# A minibinder against enhancer of rudimentary-like protein

Target, protein enhancer of rudimentary-like from Diptera: MSHTILLVQPGACPQSRTFCDYESLNECMEGVCKSYEDHLKKLYPNKRTIKYEIGQLFDFIDTMRDICCLVYQKTTRTYAPFNKKWIKDKLYVMLRSAS

Starting minibinder, 94 residues: RRFARNAEMIILYPDEDGGEGLERFARFPNIAEVINLAFPRSPEERELEEEFRRIAREARSPAEFARRARAVLERRYPGREFILVRPLRPEDLQ

The site lies mostly on the target's strands, where Ile5, Leu7, Phe19 and Cys68 offer a nonpolar surface, with charged Arg17 and Asp66 nearby. The binder's first helix and the following loop cover much of this face. Its third strand pairs with the backbone of target Tyr79, and its third helix meets target Thr76 and Arg77.

All structures and shifts in binding here are computed, with nothing measured. Each candidate is made from the parent, the best design so far.

## The first helix and the strand edge

R27F+A66E+R70D scores far below the starting design. In the parent, binder Arg27 grazes target Arg17, Ala66 rests on target Thr76, and Arg70 hydrogen-bonds to the backbone of target Arg77. A short aspartate may be unable to keep that bond, but the candidate has no reliable pose to confirm it.

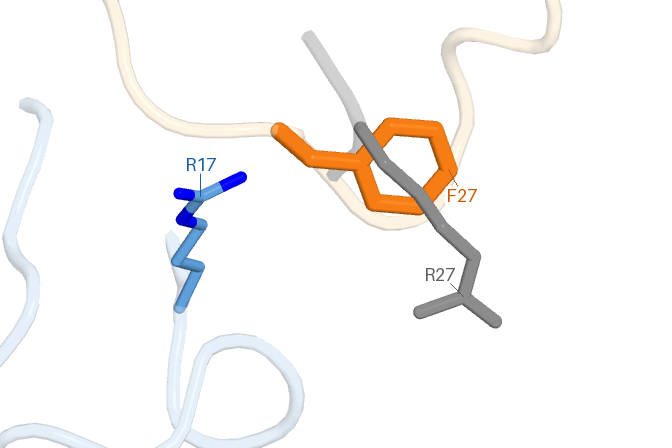
R27F beside target Arg17, with the old side chain gray, the new one orange and the target blue. Here and below, any dashes link polar atoms that lie close in one sampled model; the text follows the consensus of the predictions, so the two can differ.

With E23D+F28N, predicted affinity falls. Binder Glu23 has little contact to lose, whereas Phe28 lies against target Leu7, Arg17 and Thr18. A small polar amide would cover that surface less well than a ring, although the new complex is too uncertain to show this.

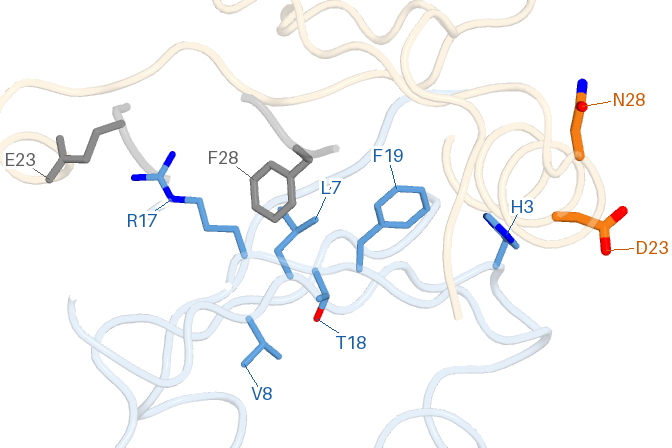
F28N and E23D laid onto the parent's pose, near target Leu7, Arg17 and Thr18.

F3A+R24V+R70G is predicted to weaken binding sharply. Valine cannot keep binder Arg24's salt bridge to target Asp66, glycine removes the side chain meeting target Arg77, and alanine trims a ring that skims target His3 and Asp21. Any of these could matter, and the candidate's placement is unresolved.

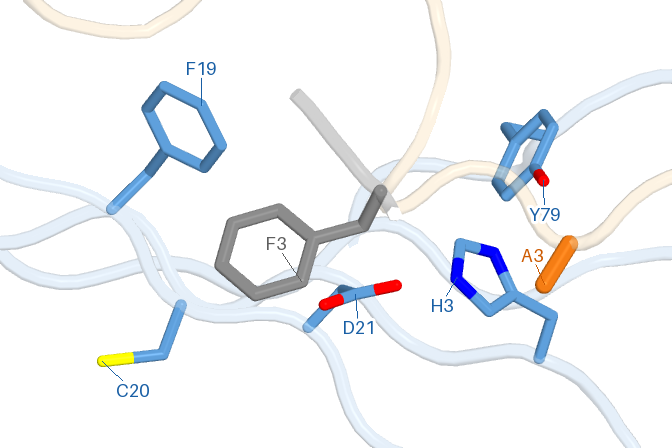
F3A laid onto the parent's pose, near target His3, Phe19 and Asp21.

L84Y+E91W+Q94N is predicted to bind far worse. Binder Leu84 touches target Thr78 while its backbone pairs with target Tyr79; the other changed residues only brush target Asn83. A bulky tyrosine might disturb the strand pairing, a guess in the absence of a trustworthy pose.

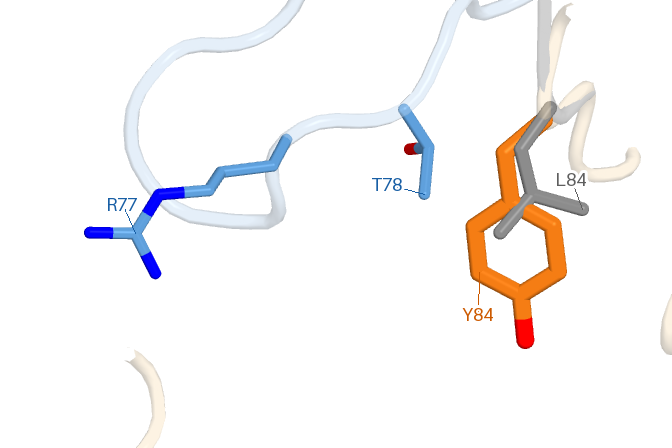
L84Y beside target Arg77 and Thr78.

L88F+E91A scores below the parent. Binder Leu88, in the loop after the third strand, leans on target Pro81, while Glu91 hardly reaches the target. The new ring cannot be placed with confidence, so contacts leave the loss unexplained.

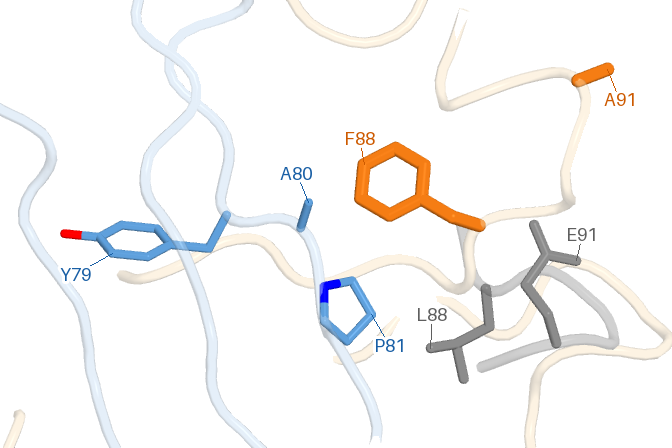
L88F and E91A laid onto the parent's pose, with target Tyr79, Ala80 and Pro81.

Predicted affinity falls steeply with F25I+L84K+D92T. The parent sets Phe25 on target Leu7 and Cys68, Leu84 on target Thr78, and Asp92 on target Pro81. Removing a ring and charging the paired strand could both cost nonpolar contact, though no dependable pose emerges.

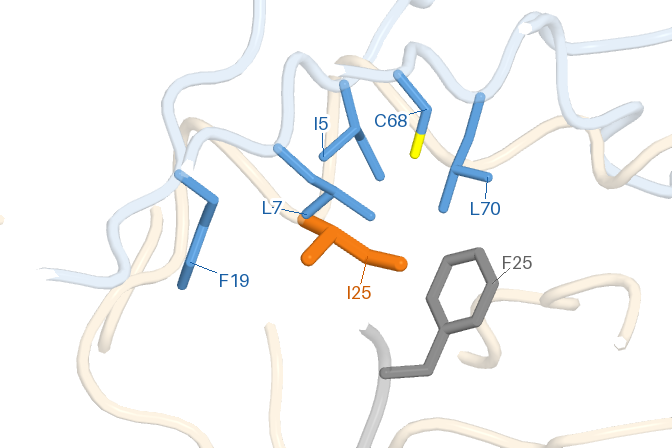
F25I laid onto the parent's pose, among target Leu7, Cys68 and Leu70.

F28L+R86F is predicted to bind worse. Leucine offers less surface than binder Phe28 to target Leu7 and Arg17. Binder Arg86 bonds to target Tyr79 through its backbone, which phenylalanine could also do, but its fit against target Ala80 and Pro81 might suffer. The new arrangement is uncertain.

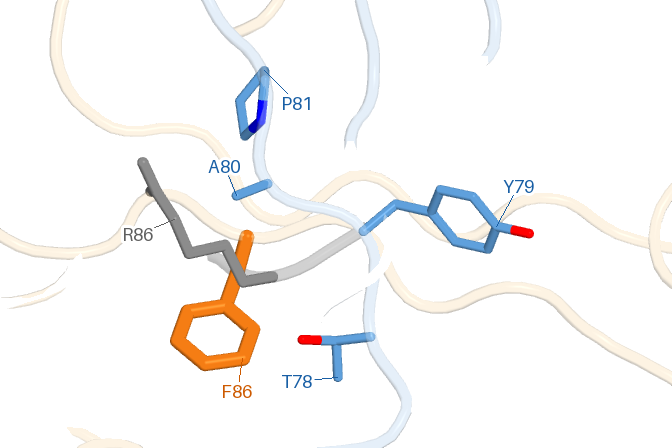
R86F alongside target Thr78, Tyr79, Ala80 and Pro81.

R24Q+V85L lowers predicted affinity, and the starting design remains the parent. Glutamine lacks the charge that pairs binder Arg24 with target Asp66, and leucine enlarges the strand residue next to target Pro81. With no clear pose, the lost salt bridge is only a plausible cause.

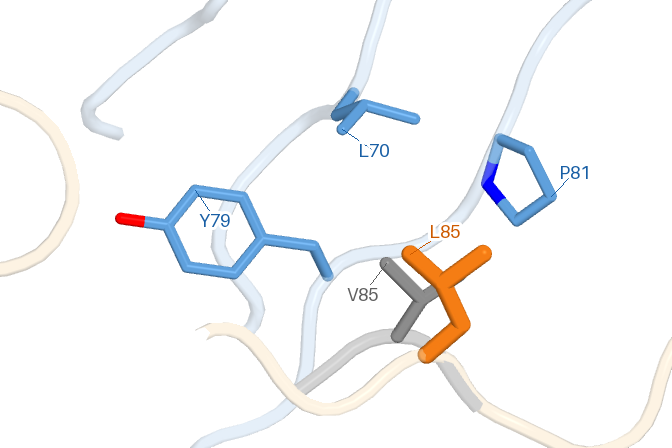
V85L near target Leu70, Tyr79 and Pro81.

## The nonpolar face and its rim

With P29F+F65A+L88A, predicted affinity rises greatly, and this candidate becomes the parent. Binder Pro29 touches target Arg17, whereas Phe29, in a shifted pose, reaches target Leu7, Phe19 and Leu70. Binder residue 88 moves from target Pro81 to Phe82, and residue 65 has no lasting contact in either form. Burying a ring among nonpolar side chains is a likely benefit, but the changes are not tested separately.

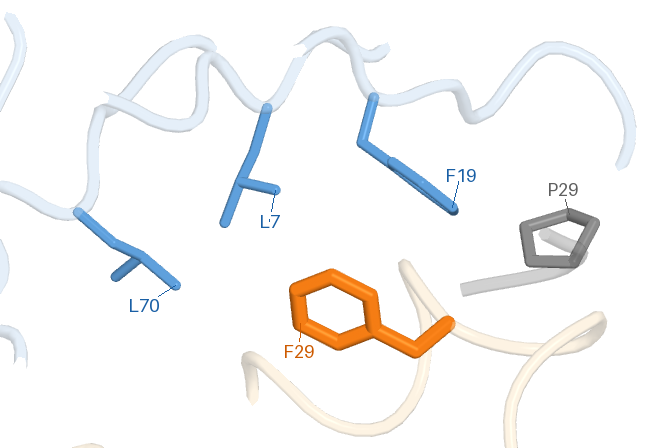
P29F with target Leu7, Phe19 and Leu70, the old binder laid onto the new pose.

The modelled interface deteriorates badly with R24N+R70H+A88L. Binder Asn24 loses the salt bridge to target Asp66. His70 keeps the bond to the backbone of target Arg77, and Leu88 spreads across target Gln73, Ala80 and Phe82. The missing charge pair is therefore the leading suspect.

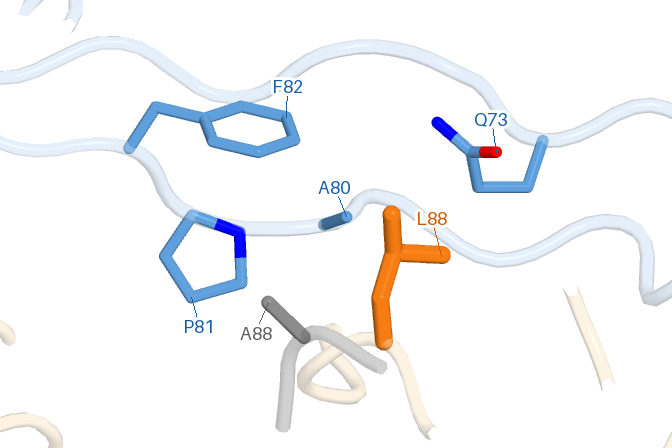
A88L beside target Gln73, Ala80, Pro81 and Phe82.

R2E+R86Y scores about level with the parent and is not kept. Binder residue 2 trades contact with target His3 for a place near the like charge of target Asp21, and the pose shifts. Binder Tyr86 retains the contact with target Thr78 and the backbone bond to target Tyr79, suggesting that the pairing does not require arginine.

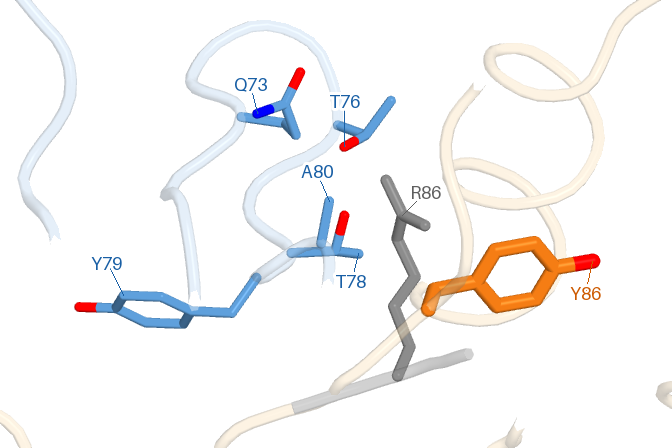
R86Y near target Thr76, Thr78 and Tyr79.

## The terminal loops and the central contacts

A7I+R89L is predicted to strengthen binding greatly, and both changes carry forward. Binder Ile7 only grazes target His3, and residue 89 makes no steady contact before or after, so direct contacts explain little. Elsewhere, binder Arg5 now touches target His3, bonds through its backbone to target Asp21 and forms a salt bridge with target Glu23. The gain may come indirectly, from a better-seated N-terminal loop.

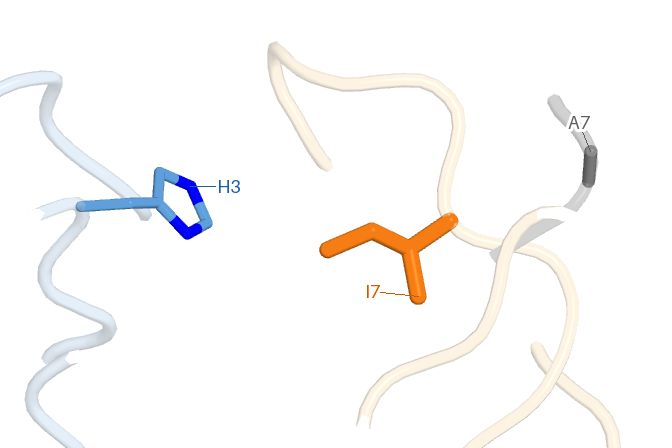
A7I near target His3, the old binder laid onto the new pose.

I83W+Q94W scores far below the new parent. Binder residue 83 extends from target Tyr79 to His3, Ile5 and Phe19, and Trp94 adds target Leu25, Val71 and Phe82. Meanwhile binder Phe3 loses target Ile5, Phe19 and Asp21. Trp83 may crowd the N-terminal loop off a surface it already covers.

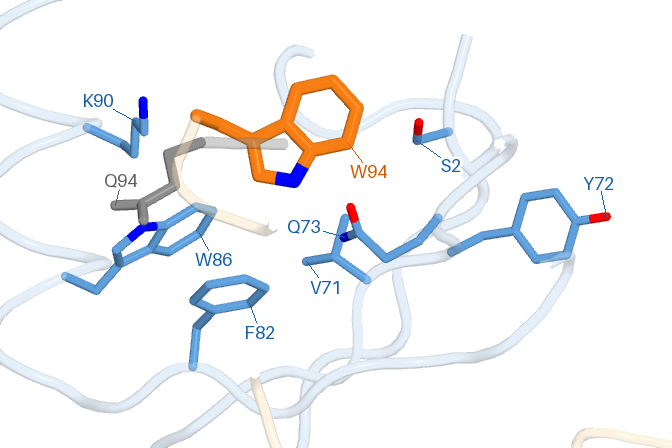
Q94W among target Val71, Phe82, Trp86 and Lys90.

With I7P+F29A+A88F, predicted affinity drops sharply. Binder Ala29 gives up the ring's contacts with target Ile5, Leu7 and Phe19, the pose shifts, and binder Arg5 leaves target His3 and Asp21. Pro7 finds target Phe19 and Phe88 finds target Pro81 and Phe82, apparently without making up the loss.

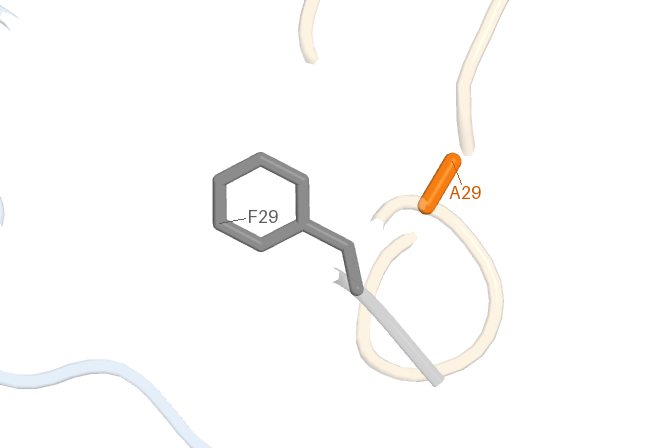
F29A, with the old binder laid onto the new pose.

R5L+F25L+R67F is predicted to bind much worse. Binder Leu5 keeps target His3 but loses the polar links to target Asp21 and Glu23. Leu25 only skims target Leu7, Cys68, Leu70 and Pro81, which the ring covers in the parent, and Phe67 lets go of target Thr75 and Thr76. Each change sheds contact, so the cost may be shared.

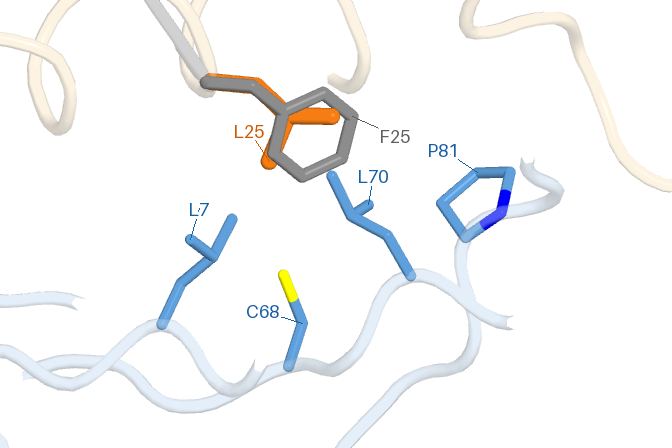
F25L facing target Leu7, Cys68, Leu70 and Pro81.

The modelled interface deteriorates with R67E+V85L. Binder Glu67 no longer meets target Thr75 and Thr76. Leu85 keeps target Leu70 and adds target Tyr79, but binder Phe3 comes away from target Ile5, Phe19 and Asp21. The extra strand contact seems a poor exchange for those losses.

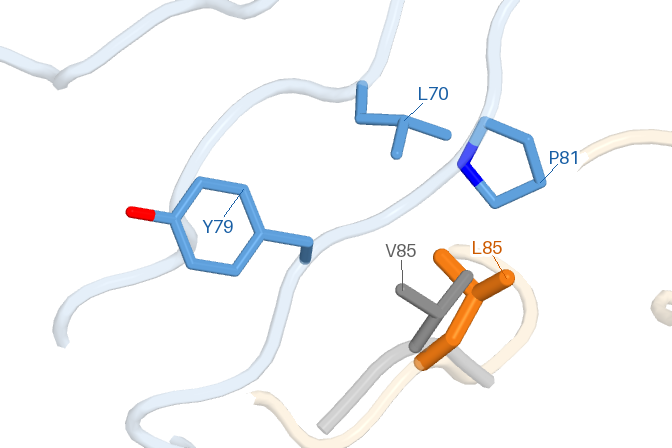
V85L with target Leu70, Tyr79 and Pro81.

I11L+F29R brings a large fall in predicted affinity. Binder residue 11 has no stable target contact either way. Arg29 abandons the nonpolar patch and just brushes target Arg17, while the pose shifts and the binder's backbone bonds to target Asp21 rearrange. A charged side chain probably suits this patch poorly.

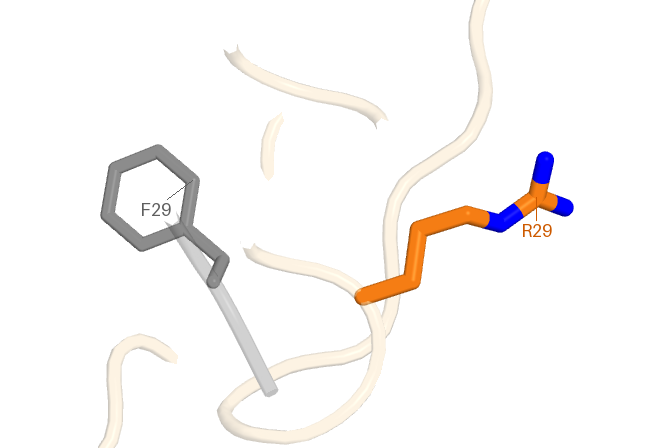
F29R, with the old binder laid onto the new pose.

R2A+R24E+F29P is predicted to weaken binding severely. Binder Ala2 picks up target Cys20, but Glu24 faces target Asp66 with a like charge, and Pro29 retreats from the nonpolar patch to target Arg17. Repulsion and the missing ring are both plausible causes, in line with earlier candidates at these positions.

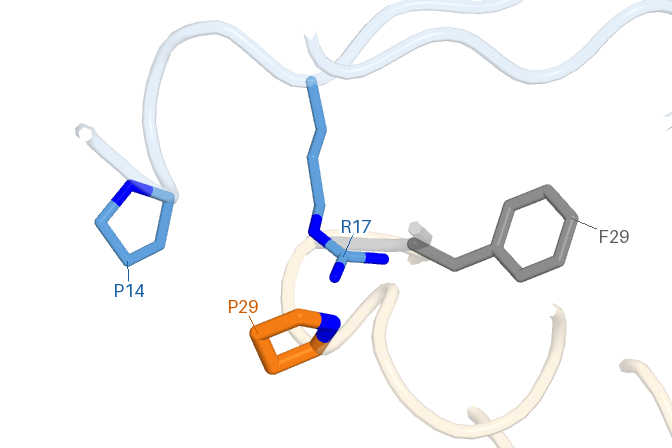
F29P near target Pro14 and Arg17, the old binder laid onto the new pose.

A88L+L93F leaves predicted affinity essentially unchanged, and the parent stays. Binder Leu88 settles against target Pro81 and Phe82, while residue 93 exchanges a backbone bond to target Gln73 for contact with target Phe82 and Trp86. Leucine is tolerated at binder position 88 here, suggesting that L88A is not the main source of the earlier gain.

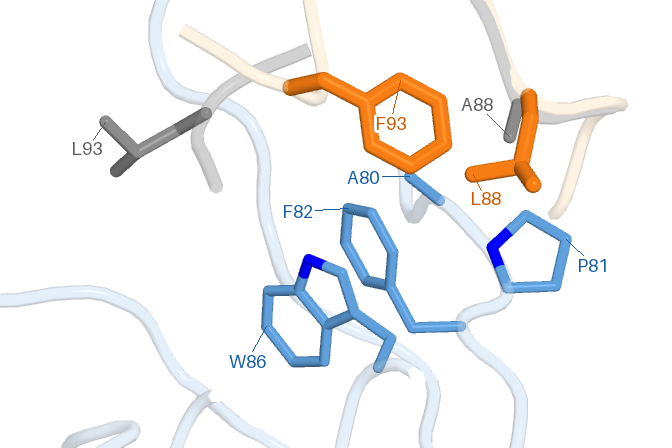
L93F and A88L near target Pro81, Phe82 and Trp86, the old binder laid onto the new pose.

## The whole interface

The best design carries A7I+P29F+F65A+L88A+R89L and is predicted to bind far better than the start, with a confidently modelled interface.

Its sequence: RRFARNIEMIILYPDEDGGEGLERFARFFNIAEVINLAFPRSPEERELEEEFRRIAREARSPAEAARRARAVLERRYPGREFILVRPALPEDLQ

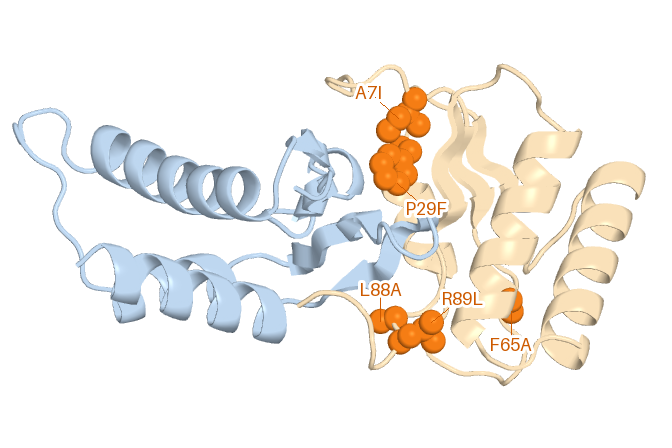
The final complex, with the target pale blue, the binder pale orange and side chains that differ from the start as orange spheres.

The predictions favor aromatic rings at binder positions 25, 28 and 29, clustered around target Leu7, and a positive side chain at 24 opposite target Asp66. They also favor an N-terminal loop that lays Phe3 on target Ile5 and Phe19 and brings Arg5 to target Asp21 and Glu23. Along the strand edge, the preferred design pairs the backbones of binder residues 84 and 86 with target Tyr79, keeps moderately sized aliphatic side chains at 83 to 85, and reaches target Thr75 to Arg77 with arginines at 67 and 70.

Because every candidate combines changes, these preferences are inferences. The predictions argue against shrinking the central rings or making them polar, neutralizing or reversing the charge at binder position 24, and adding bulk that displaces the N-terminal loop. They favor keeping the nonpolar face covered and its neighboring salt bridges intact over collecting extra contacts with the binder's C-terminal tail.